Reading an arginine-rich surface: a minibinder against an archaeal pelota homolog

The target is a pelota homolog from an unclassified member of Candidatus Bathyarchaeota, and the sequence used may be one domain of it. Pelota proteins are known for helping to rescue stalled ribosomes. The binder is a 79-residue minibinder.

Target sequence: MRVLKIDLDEGLAELVPESVDDLWHLMNILRPGDLVEAKTSRTVKIRGSMGEVEGRTRLSLRVKLKVEAAQLDLYVKRLRIQGVIVESSEGVEGLRGRHHSINLRVGEVIRLFKERWLPNELERIEMAKGKGGRYLVVVSIDGDECCIATVREYGLDVRAEIPTRLPGKRGSQRREDRIKQVFAEVSKKLGELDIDEECLILVIGPGFLCERLAEHLRTKSGYKERVRTGKASIGGLSGVYEALRSGLIAKYLGEARVIYEAKLLDEALEIMAKNPDIVTYGIRPVEELAPIGAIRTLLVSERLLKNLRGEELDKFLDAIKEVERKGGRVVFISSGFENLDKISGFGGVIAILRYPVTWGGAAASP

Starting binder: SLREELEKLSDRQLIILADALLDAEDFLSLVVKDYEDGEITDLGELTKEEAEEIEAIIEEIKAIILMIFRILNENMERR

In silico complex, binder last:
């Protein structure tokens, strides 16, 4: 992602996607109601001075669009942003209020205007060029090739390519011996990656070979329920690109985030049950405790942030910044209906304290 | 069959065709959305029957796009 300009006072980010992954990040940053501005084209009627239609032409124009939806077309490498025109180029009339699509490709400039930029959205832009955060391990296998890759929200790393080169069906013992050898090599390479305990492993490919590998990884390599399977028409690196384009990888990367965020919430609730004096919740206690540096860890719902307005939002964002400035950790809960419902039961925010604090009725949970 | 005819095209021709079909599907979807809002569309004032016909055409175009993407994927497998 190339950042041409960020002006938070105007709510503006001017961006250039440099890859298909950047288009995917933009799809996840965009929210219904955001404004986007880009160059686009549209067929328009040409009218005479008496209002009669004199013809039609395709115009290149700049539009500002109120976003309704975004869809990534991976095979043609384009992000379709649909919405309602709120402004258009000079000399083009009758477009305001009409539906339109901006079809964004790699290398094209887009301007995003948000009433408020959420910290997690800015984090996505920052991480679009880096490595880190949550990831999915993808193992793409067929009778000819195997690829092991790590996929993050902002990039794909090929970690190994293993020729499988399975013998023909005639040599069934040699074929089975080669399969065992390949599965052992895959297990060895996965072990060398030092995969996080919570990381999902997605095994894909044509036919039953990927299901056999998944079972081997679950049982003999000890990954158990962390192993998922998916369909691909081919193995190897091409299968990884197919799964990326089809949205299969995005689905399981989303599941990995849900599991991770659920674990963080469950840990906070365990602390609350065992030592309620060092856990509090709700916006008001957090705003009172942030300035004194009492907050060690703050869990914040994205749903809460999206629902706050005006001075309430500003005050809460200032409290979040103060927690970070005082050395506290801020974690955004962004994924999974159950996770978002769970934290909403606590007013959308949970704070783990460094020490018990006597605060007007907020020191213990109800 | 239509699939057999599409298979005669190069990958470049298939990508250009899919891109054009995606533009057509997008245009027709915007027409339907403007109709649903009670606006005069780029195809003029539509009846309910005309809007339903356009929705059916959209689904046919989507099916053709899917067929093209399958052929492109199969061609990548051979490389």

Every structure and every binding change described here came from a structure prediction model, and nothing was measured in the lab.

The site is mostly strand, rich in arginine, with a histidine pair at His99 and His100. In the starting model, the binder's helix 2 did most of the work. Its Asp19 and Asp23 formed salt bridges with target Arg78, Asp19 also reached Arg105, and Glu25 and Asp26 paired with Arg80. Between these charges, Leu22 lay against Asp73, Val76 and Arg78, while Leu30 covered the two histidines. Past the helix, loop residue Asp42 paired with target Arg42 and Arg98. On helix 3, Phe69 rested against Tyr75.

Each mutant below was built on the current lead and compared with it.

1. The first mutant was Leu30Met + Asp34Glu, both on helix 2. It was predicted to weaken binding, so the starting design stayed the current lead. Met30 still covered target His99 and His100. Asp34 had bonded to the backbone of His99, whereas Glu34 formed a salt bridge with Arg98. Binder Lys33 also gained a salt bridge with target Glu68. These contacts do not explain the loss.

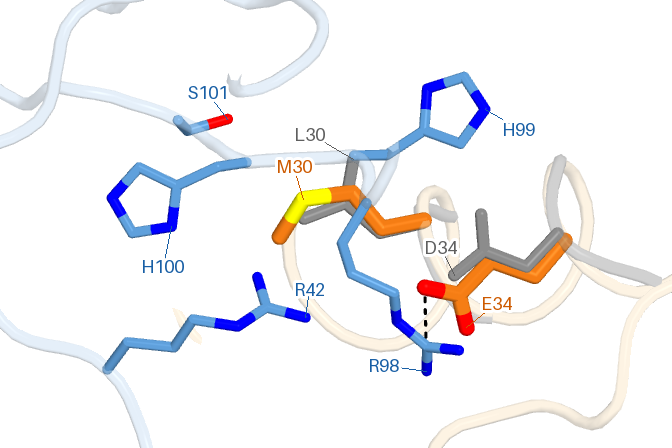
Leu30Met and Asp34Glu near target Arg42, Arg98, His99, His100 and Ser101, with the old side chains in gray, the new ones in orange and the target's residues in blue. These views use one predicted model apiece and draw its polar contacts as dashes; the discussion ignores those that don't recur across predictions.

2. Next came Lys33Gly on helix 2 + Glu77Tyr near the end of helix 3. Predicted affinity decreased, and neither replacement was kept. Lys33 had hydrogen-bonded to target Gln82 and rested on His99; Gly33 only grazed that histidine. Residue 77 had no lasting contact in either form. Glycine's missing side chain probably cost contact here, though the two changes were tested together.

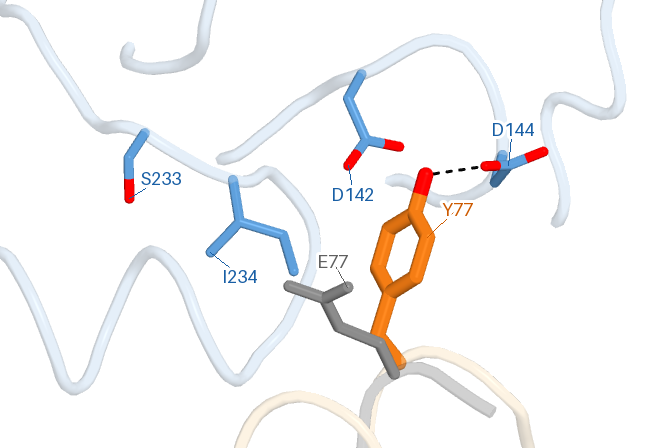
Glu77Tyr, with target Asp142, Asp144, Ser233 and Ile234.

3. This mutant combined Lys33His on helix 2, Glu39Phe in the following loop and Phe69Tyr on helix 3: Lys33His + Glu39Phe + Phe69Tyr. It was predicted to strengthen binding and became the current lead. His33 kept the contact with target His99 but lost the bond to Gln82. Phe39 now covered Gly97 and Arg98, where Glu39 had touched nothing steadily. Tyr69 stayed on Tyr75 and added a hydrogen bond to Asp73. The added aromatic and polar contacts may have helped, but the pose also shifted and the credit cannot be divided.

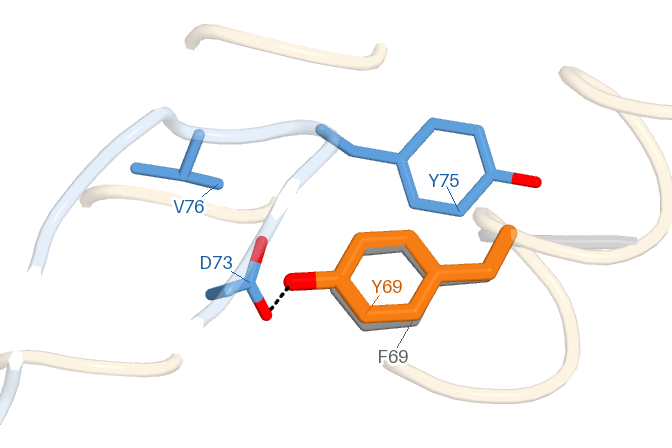
Phe69Tyr beside target Asp73, Tyr75 and Val76, with the old binder laid onto the new pose.

4. Glu25Ile + Phe27Met altered two neighboring positions on helix 2. The pair was computed to be unfavorable, and the current lead stood. Glu25 had held target Arg80 in a salt bridge, while Ile25 merely brushed it. Phe27's light touch on Thr43 disappeared with methionine. Binder Asp26 gained a salt bridge with Arg78 but lost its bond to Ser101. A likely factor is that isoleucine has no charge to offer Arg80.

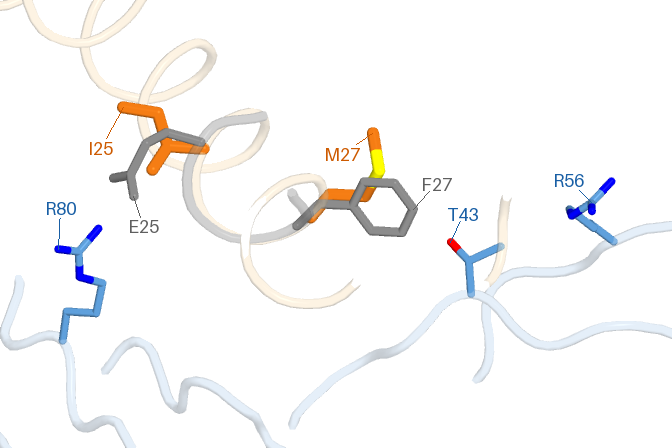
Glu25Ile and Phe27Met, with target Thr43, Arg56 and Arg80.

5. Ser29Asp on helix 2 + Tyr69Ile on helix 3 followed. The model gave a predicted loss, and both replacements were dropped. Asp29 made only slight contact with target Gln82. Ile69 remained against Tyr75 but lost the contact and hydrogen bond with Asp73, plausibly because it lacks tyrosine's hydroxyl. The pose moved too, and binder Asn73 picked up a hydrogen bond to Tyr75.

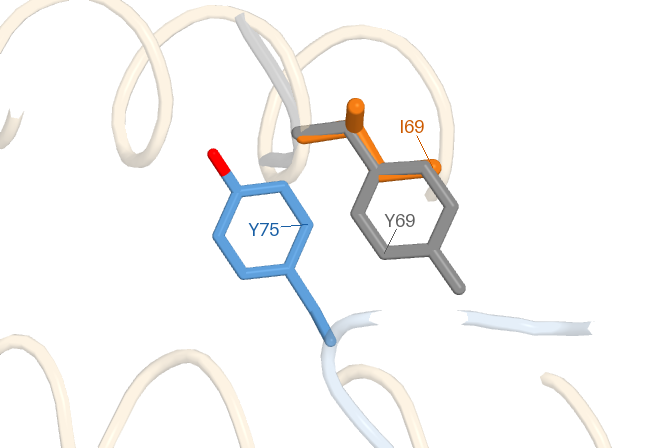
Tyr69Ile beside target Tyr75, with the old binder laid onto the new pose.

6. Leu22His + Leu30Phe replaced two helix 2 leucines. Binding was predicted to diminish greatly, so the lead was unchanged. His22 still lay against target Val76 and Arg78. Phe30 kept both histidines and also reached Arg42 and Ser101. Elsewhere, with the pose shifted, Asp19 lost Val76 and Phe39 lost Arg98. The contacts do not fully account for so large a drop, and the extra reach of Phe30 did not prevent it.

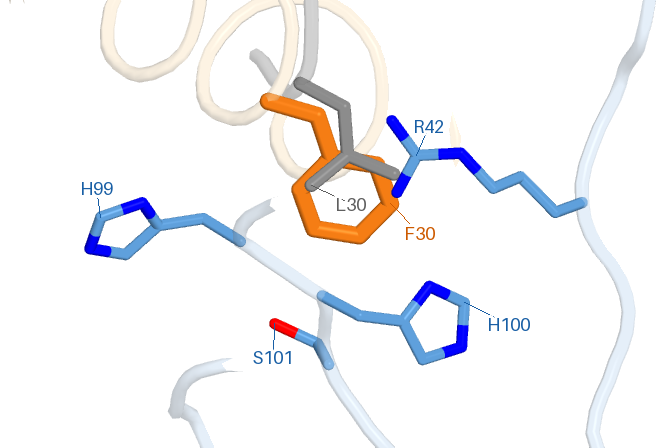
Leu30Phe, with target Arg42, His99, His100 and Ser101.

7. Ile40Met in the loop + Glu77Asp on helix 3 came next. Predicted affinity was essentially unchanged, and the replacements were not carried forward. Residue 40 kept its backbone hydrogen bond to target Arg98, and residue 77 had no steady partner before or after. The pose shifted, but the unchanged local contacts fit the flat result.

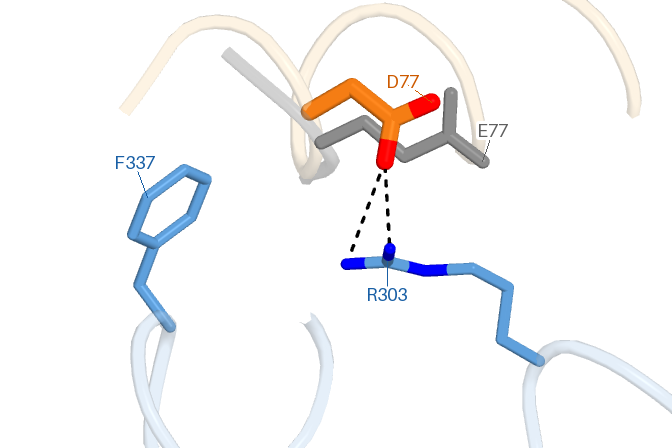
Glu77Asp, with target Arg303 and Phe337 and the old binder laid onto the new pose.

8. In Glu25Ser + Tyr69Phe, a helix 2 acid and a helix 3 tyrosine were replaced. This mutant was predicted to weaken binding, leaving the lead in place. Ser25 lost the salt bridge with target Arg80, and Phe69 kept Tyr75 but lost Asp73. Asp26 gained a salt bridge with Arg78, and Asp34 gained contact with Arg98. The simplest reading is that these gains did not make up for the polar contacts lost, though the pose also moved.

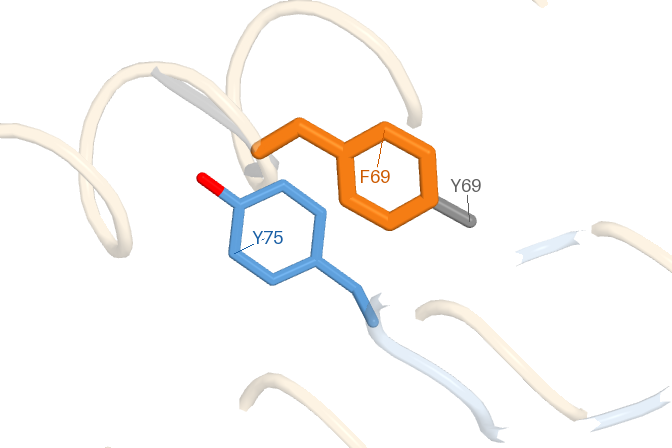
Tyr69Phe beside target Tyr75, with the old binder laid onto the new pose.

9. Asp19Ile + Asp26Tyr removed two acids from helix 2. The model computed a large loss, and the lead held. Ile19 stayed on target Val76 but gave up the salt bridges with Arg78 and Arg105. Tyr26 still touched Arg80 and bonded to Asn103, yet lost the salt bridge with Arg80 and the bond to Ser101. Losing two negative charges beside arginines probably hurt, although the shifted pose complicates the comparison.

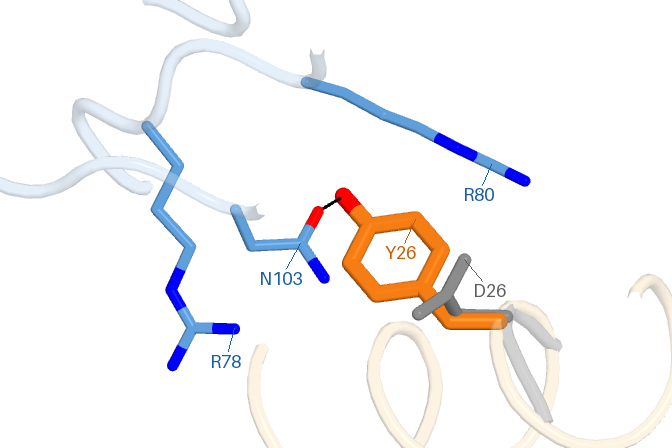
Asp26Tyr, with target Arg78, Arg80 and Asn103 and the old binder laid onto the new pose.

10. Asp37Val near the end of helix 2 + Glu77Leu on helix 3 was tried next. It was computed to be unfavorable, and neither replacement was retained. Asp37 had hydrogen-bonded to target His99; Val37 held nothing steadily. Position 77 again had no lasting contact. Valine's side chain cannot replace that hydrogen bond, which makes position 37 the likelier source of the loss.

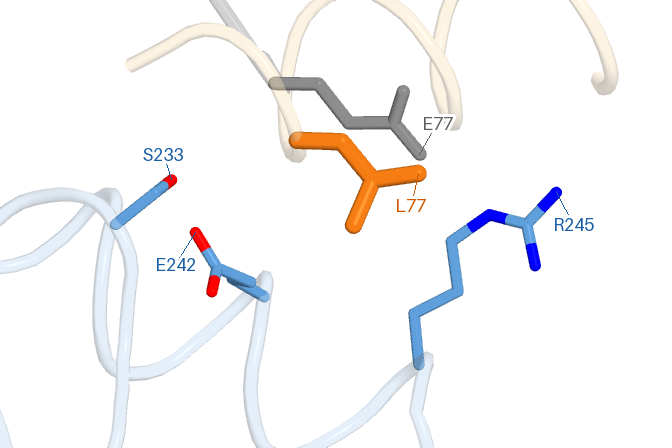
Glu77Leu, with target Ser233, Glu242 and Arg245.

11. Asp42Ala + Glu45Asp changed two loop residues. Predicted affinity increased, and this mutant became the current lead. Asp42 had only skimmed target Arg42, Thr43 and Arg56, whereas Ala42 settled against Thr43. Binder Phe27 also gained contact with Thr43. Residue 45 touched nothing steadily in either form. A small nonpolar side chain may suit this spot better, but the pair was not separated.

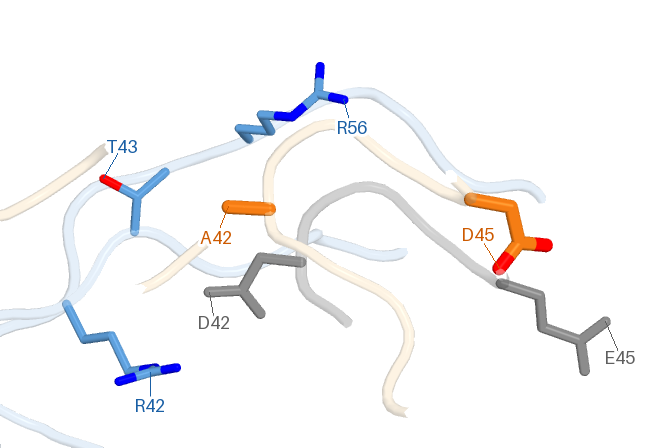
Asp42Ala and Glu45Asp, with target Arg42, Thr43 and Arg56.

12. Asp19Met + Leu30Ile + Glu77Leu spanned helices 2 and 3. The outcome was a predicted loss, so the lead remained. Met19 kept target Val76 but not the salt bridges with Arg78 and Arg105. Ile30 held His100 and lost His99, while residue 77 lost faint contacts with Ile234 and Ser238. Losing the charge at position 19 is a plausible cause, but not an isolated one.

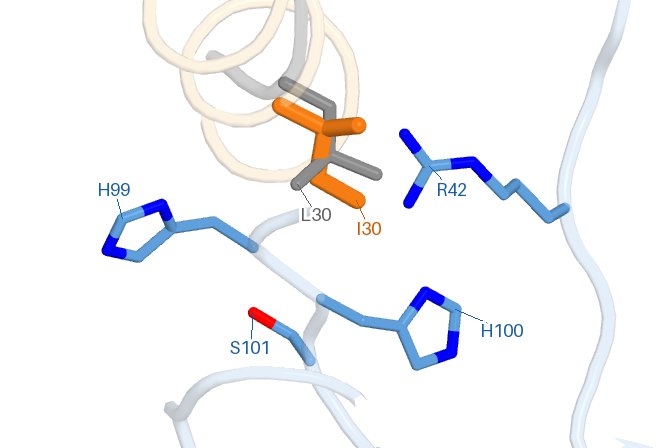
Leu30Ile, with target Arg42, His99, His100 and Ser101.

13. Asp19Gln + Asp23Glu + Glu25Lys altered three acids on helix 2. Binding was predicted to weaken greatly, and the lead was kept. In the lead, these acids paired with target Arg78, Arg105 and Arg80. The model could not place the mutant reliably, so its new contacts cannot be read. Lysine opposite Arg80 would be expected to repel, which may have contributed.

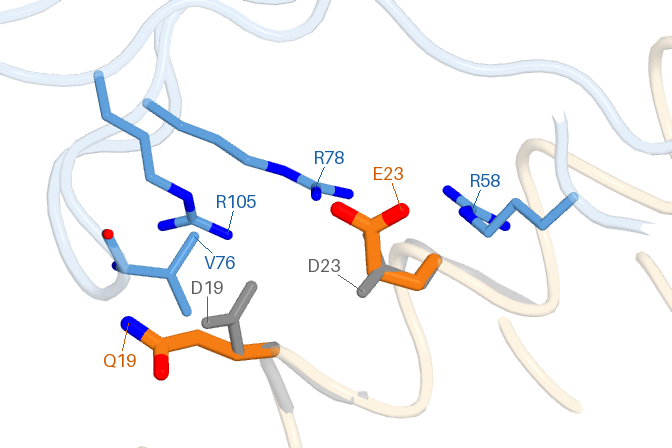
Asp19Gln and Asp23Glu laid onto the earlier design's pose, with target Arg58, Val76, Arg78 and Arg105.

14. Asp19Tyr on helix 2 + Phe39Glu in the loop came next. It brought a large predicted loss and was set aside. Tyr19 stayed on target Val76 without the salt bridges to Arg78 and Arg105. Glu39 gained a salt bridge with Arg98 but lost Gly97. Asp23's salt bridge with Arg78 and residue 40's backbone bond to Arg98 also vanished. The new charge pair at Arg98 evidently did not offset the other losses in the model.

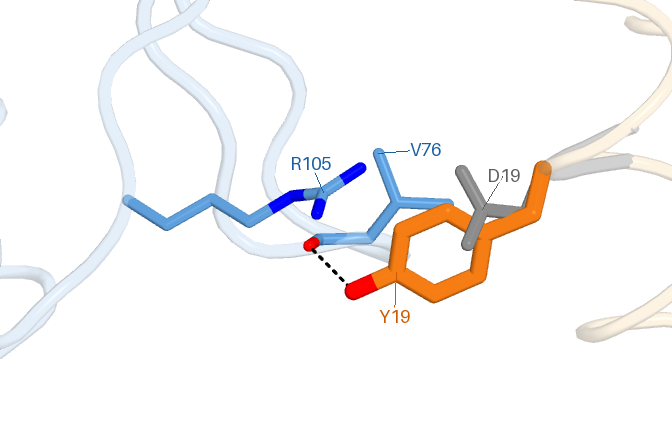
Asp19Tyr, with target Val76 and Arg105 and the old binder laid onto the new pose.

15. Leu30Glu on helix 2 + Ile40Asp in the loop was the next mutant. It was predicted to boost binding and was carried forward. Glu30 formed a salt bridge with target Arg42 and a hydrogen bond to His100, giving up His99. Asp40 paired with Lys45 and Arg47 while keeping its backbone bond to Arg98. New acids facing basic residues offer a reasonable explanation, with the credit shared.

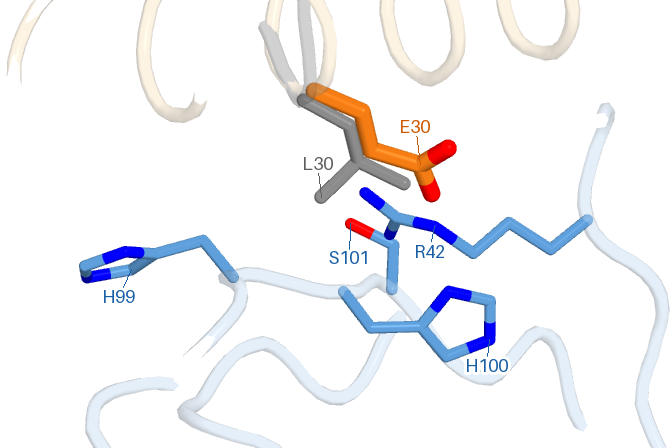
Leu30Glu, with target Arg42, His99, His100 and Ser101.

That last mutant was the best overall, with a large predicted gain over the start. It carries Leu30Glu, Lys33His, Glu39Phe, Ile40Asp, Asp42Ala, Glu45Asp and Phe69Tyr.

Final binder: SLREELEKLSDRQLIILADALLDAEDFLSEVVHDYEDGFDTALGDLTKEEAEEIEAIIEEIKAIILMIYRILNENMERR

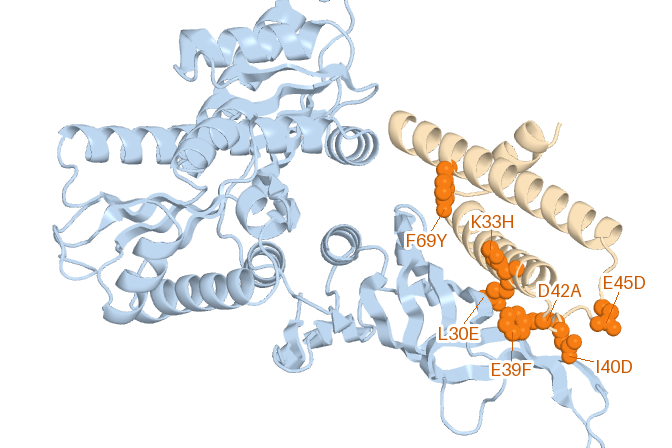
The whole final complex, with the target in pale blue, the binder in pale orange and the side chains that differ from the start as orange spheres.

What this target wants from a binder, as far as the predictions go, is acids placed to meet its basic residues. They favor Asp19 and Asp23 facing Arg78, with Asp19 also reaching Arg105, and Glu25 and Asp26 near Arg80. Every replacement tried at 19, 25 or 26 came with a predicted loss, though always alongside other changes. Glu30 and Asp40 extend the pattern to Arg42, Lys45 and Arg47. Acid alone is not a rule: Ala42 was favored over aspartate, and Glu39 appeared in a much weaker mutant.

Other positions want different chemistry. The predictions favor tyrosine at 69, which touches both Asp73 and Tyr75; isoleucine and phenylalanine there each accompanied a loss. Phe39 suits Gly97 and Arg98, His33 suits His99, and Asp37 is best left able to hydrogen-bond. Leu22 is worth keeping beside Val76, though its only replacement was tested with another. Avoid placing positive charge opposite the arginines or stripping acids from helix 2, and expect little from position 77, which never gained a steady contact.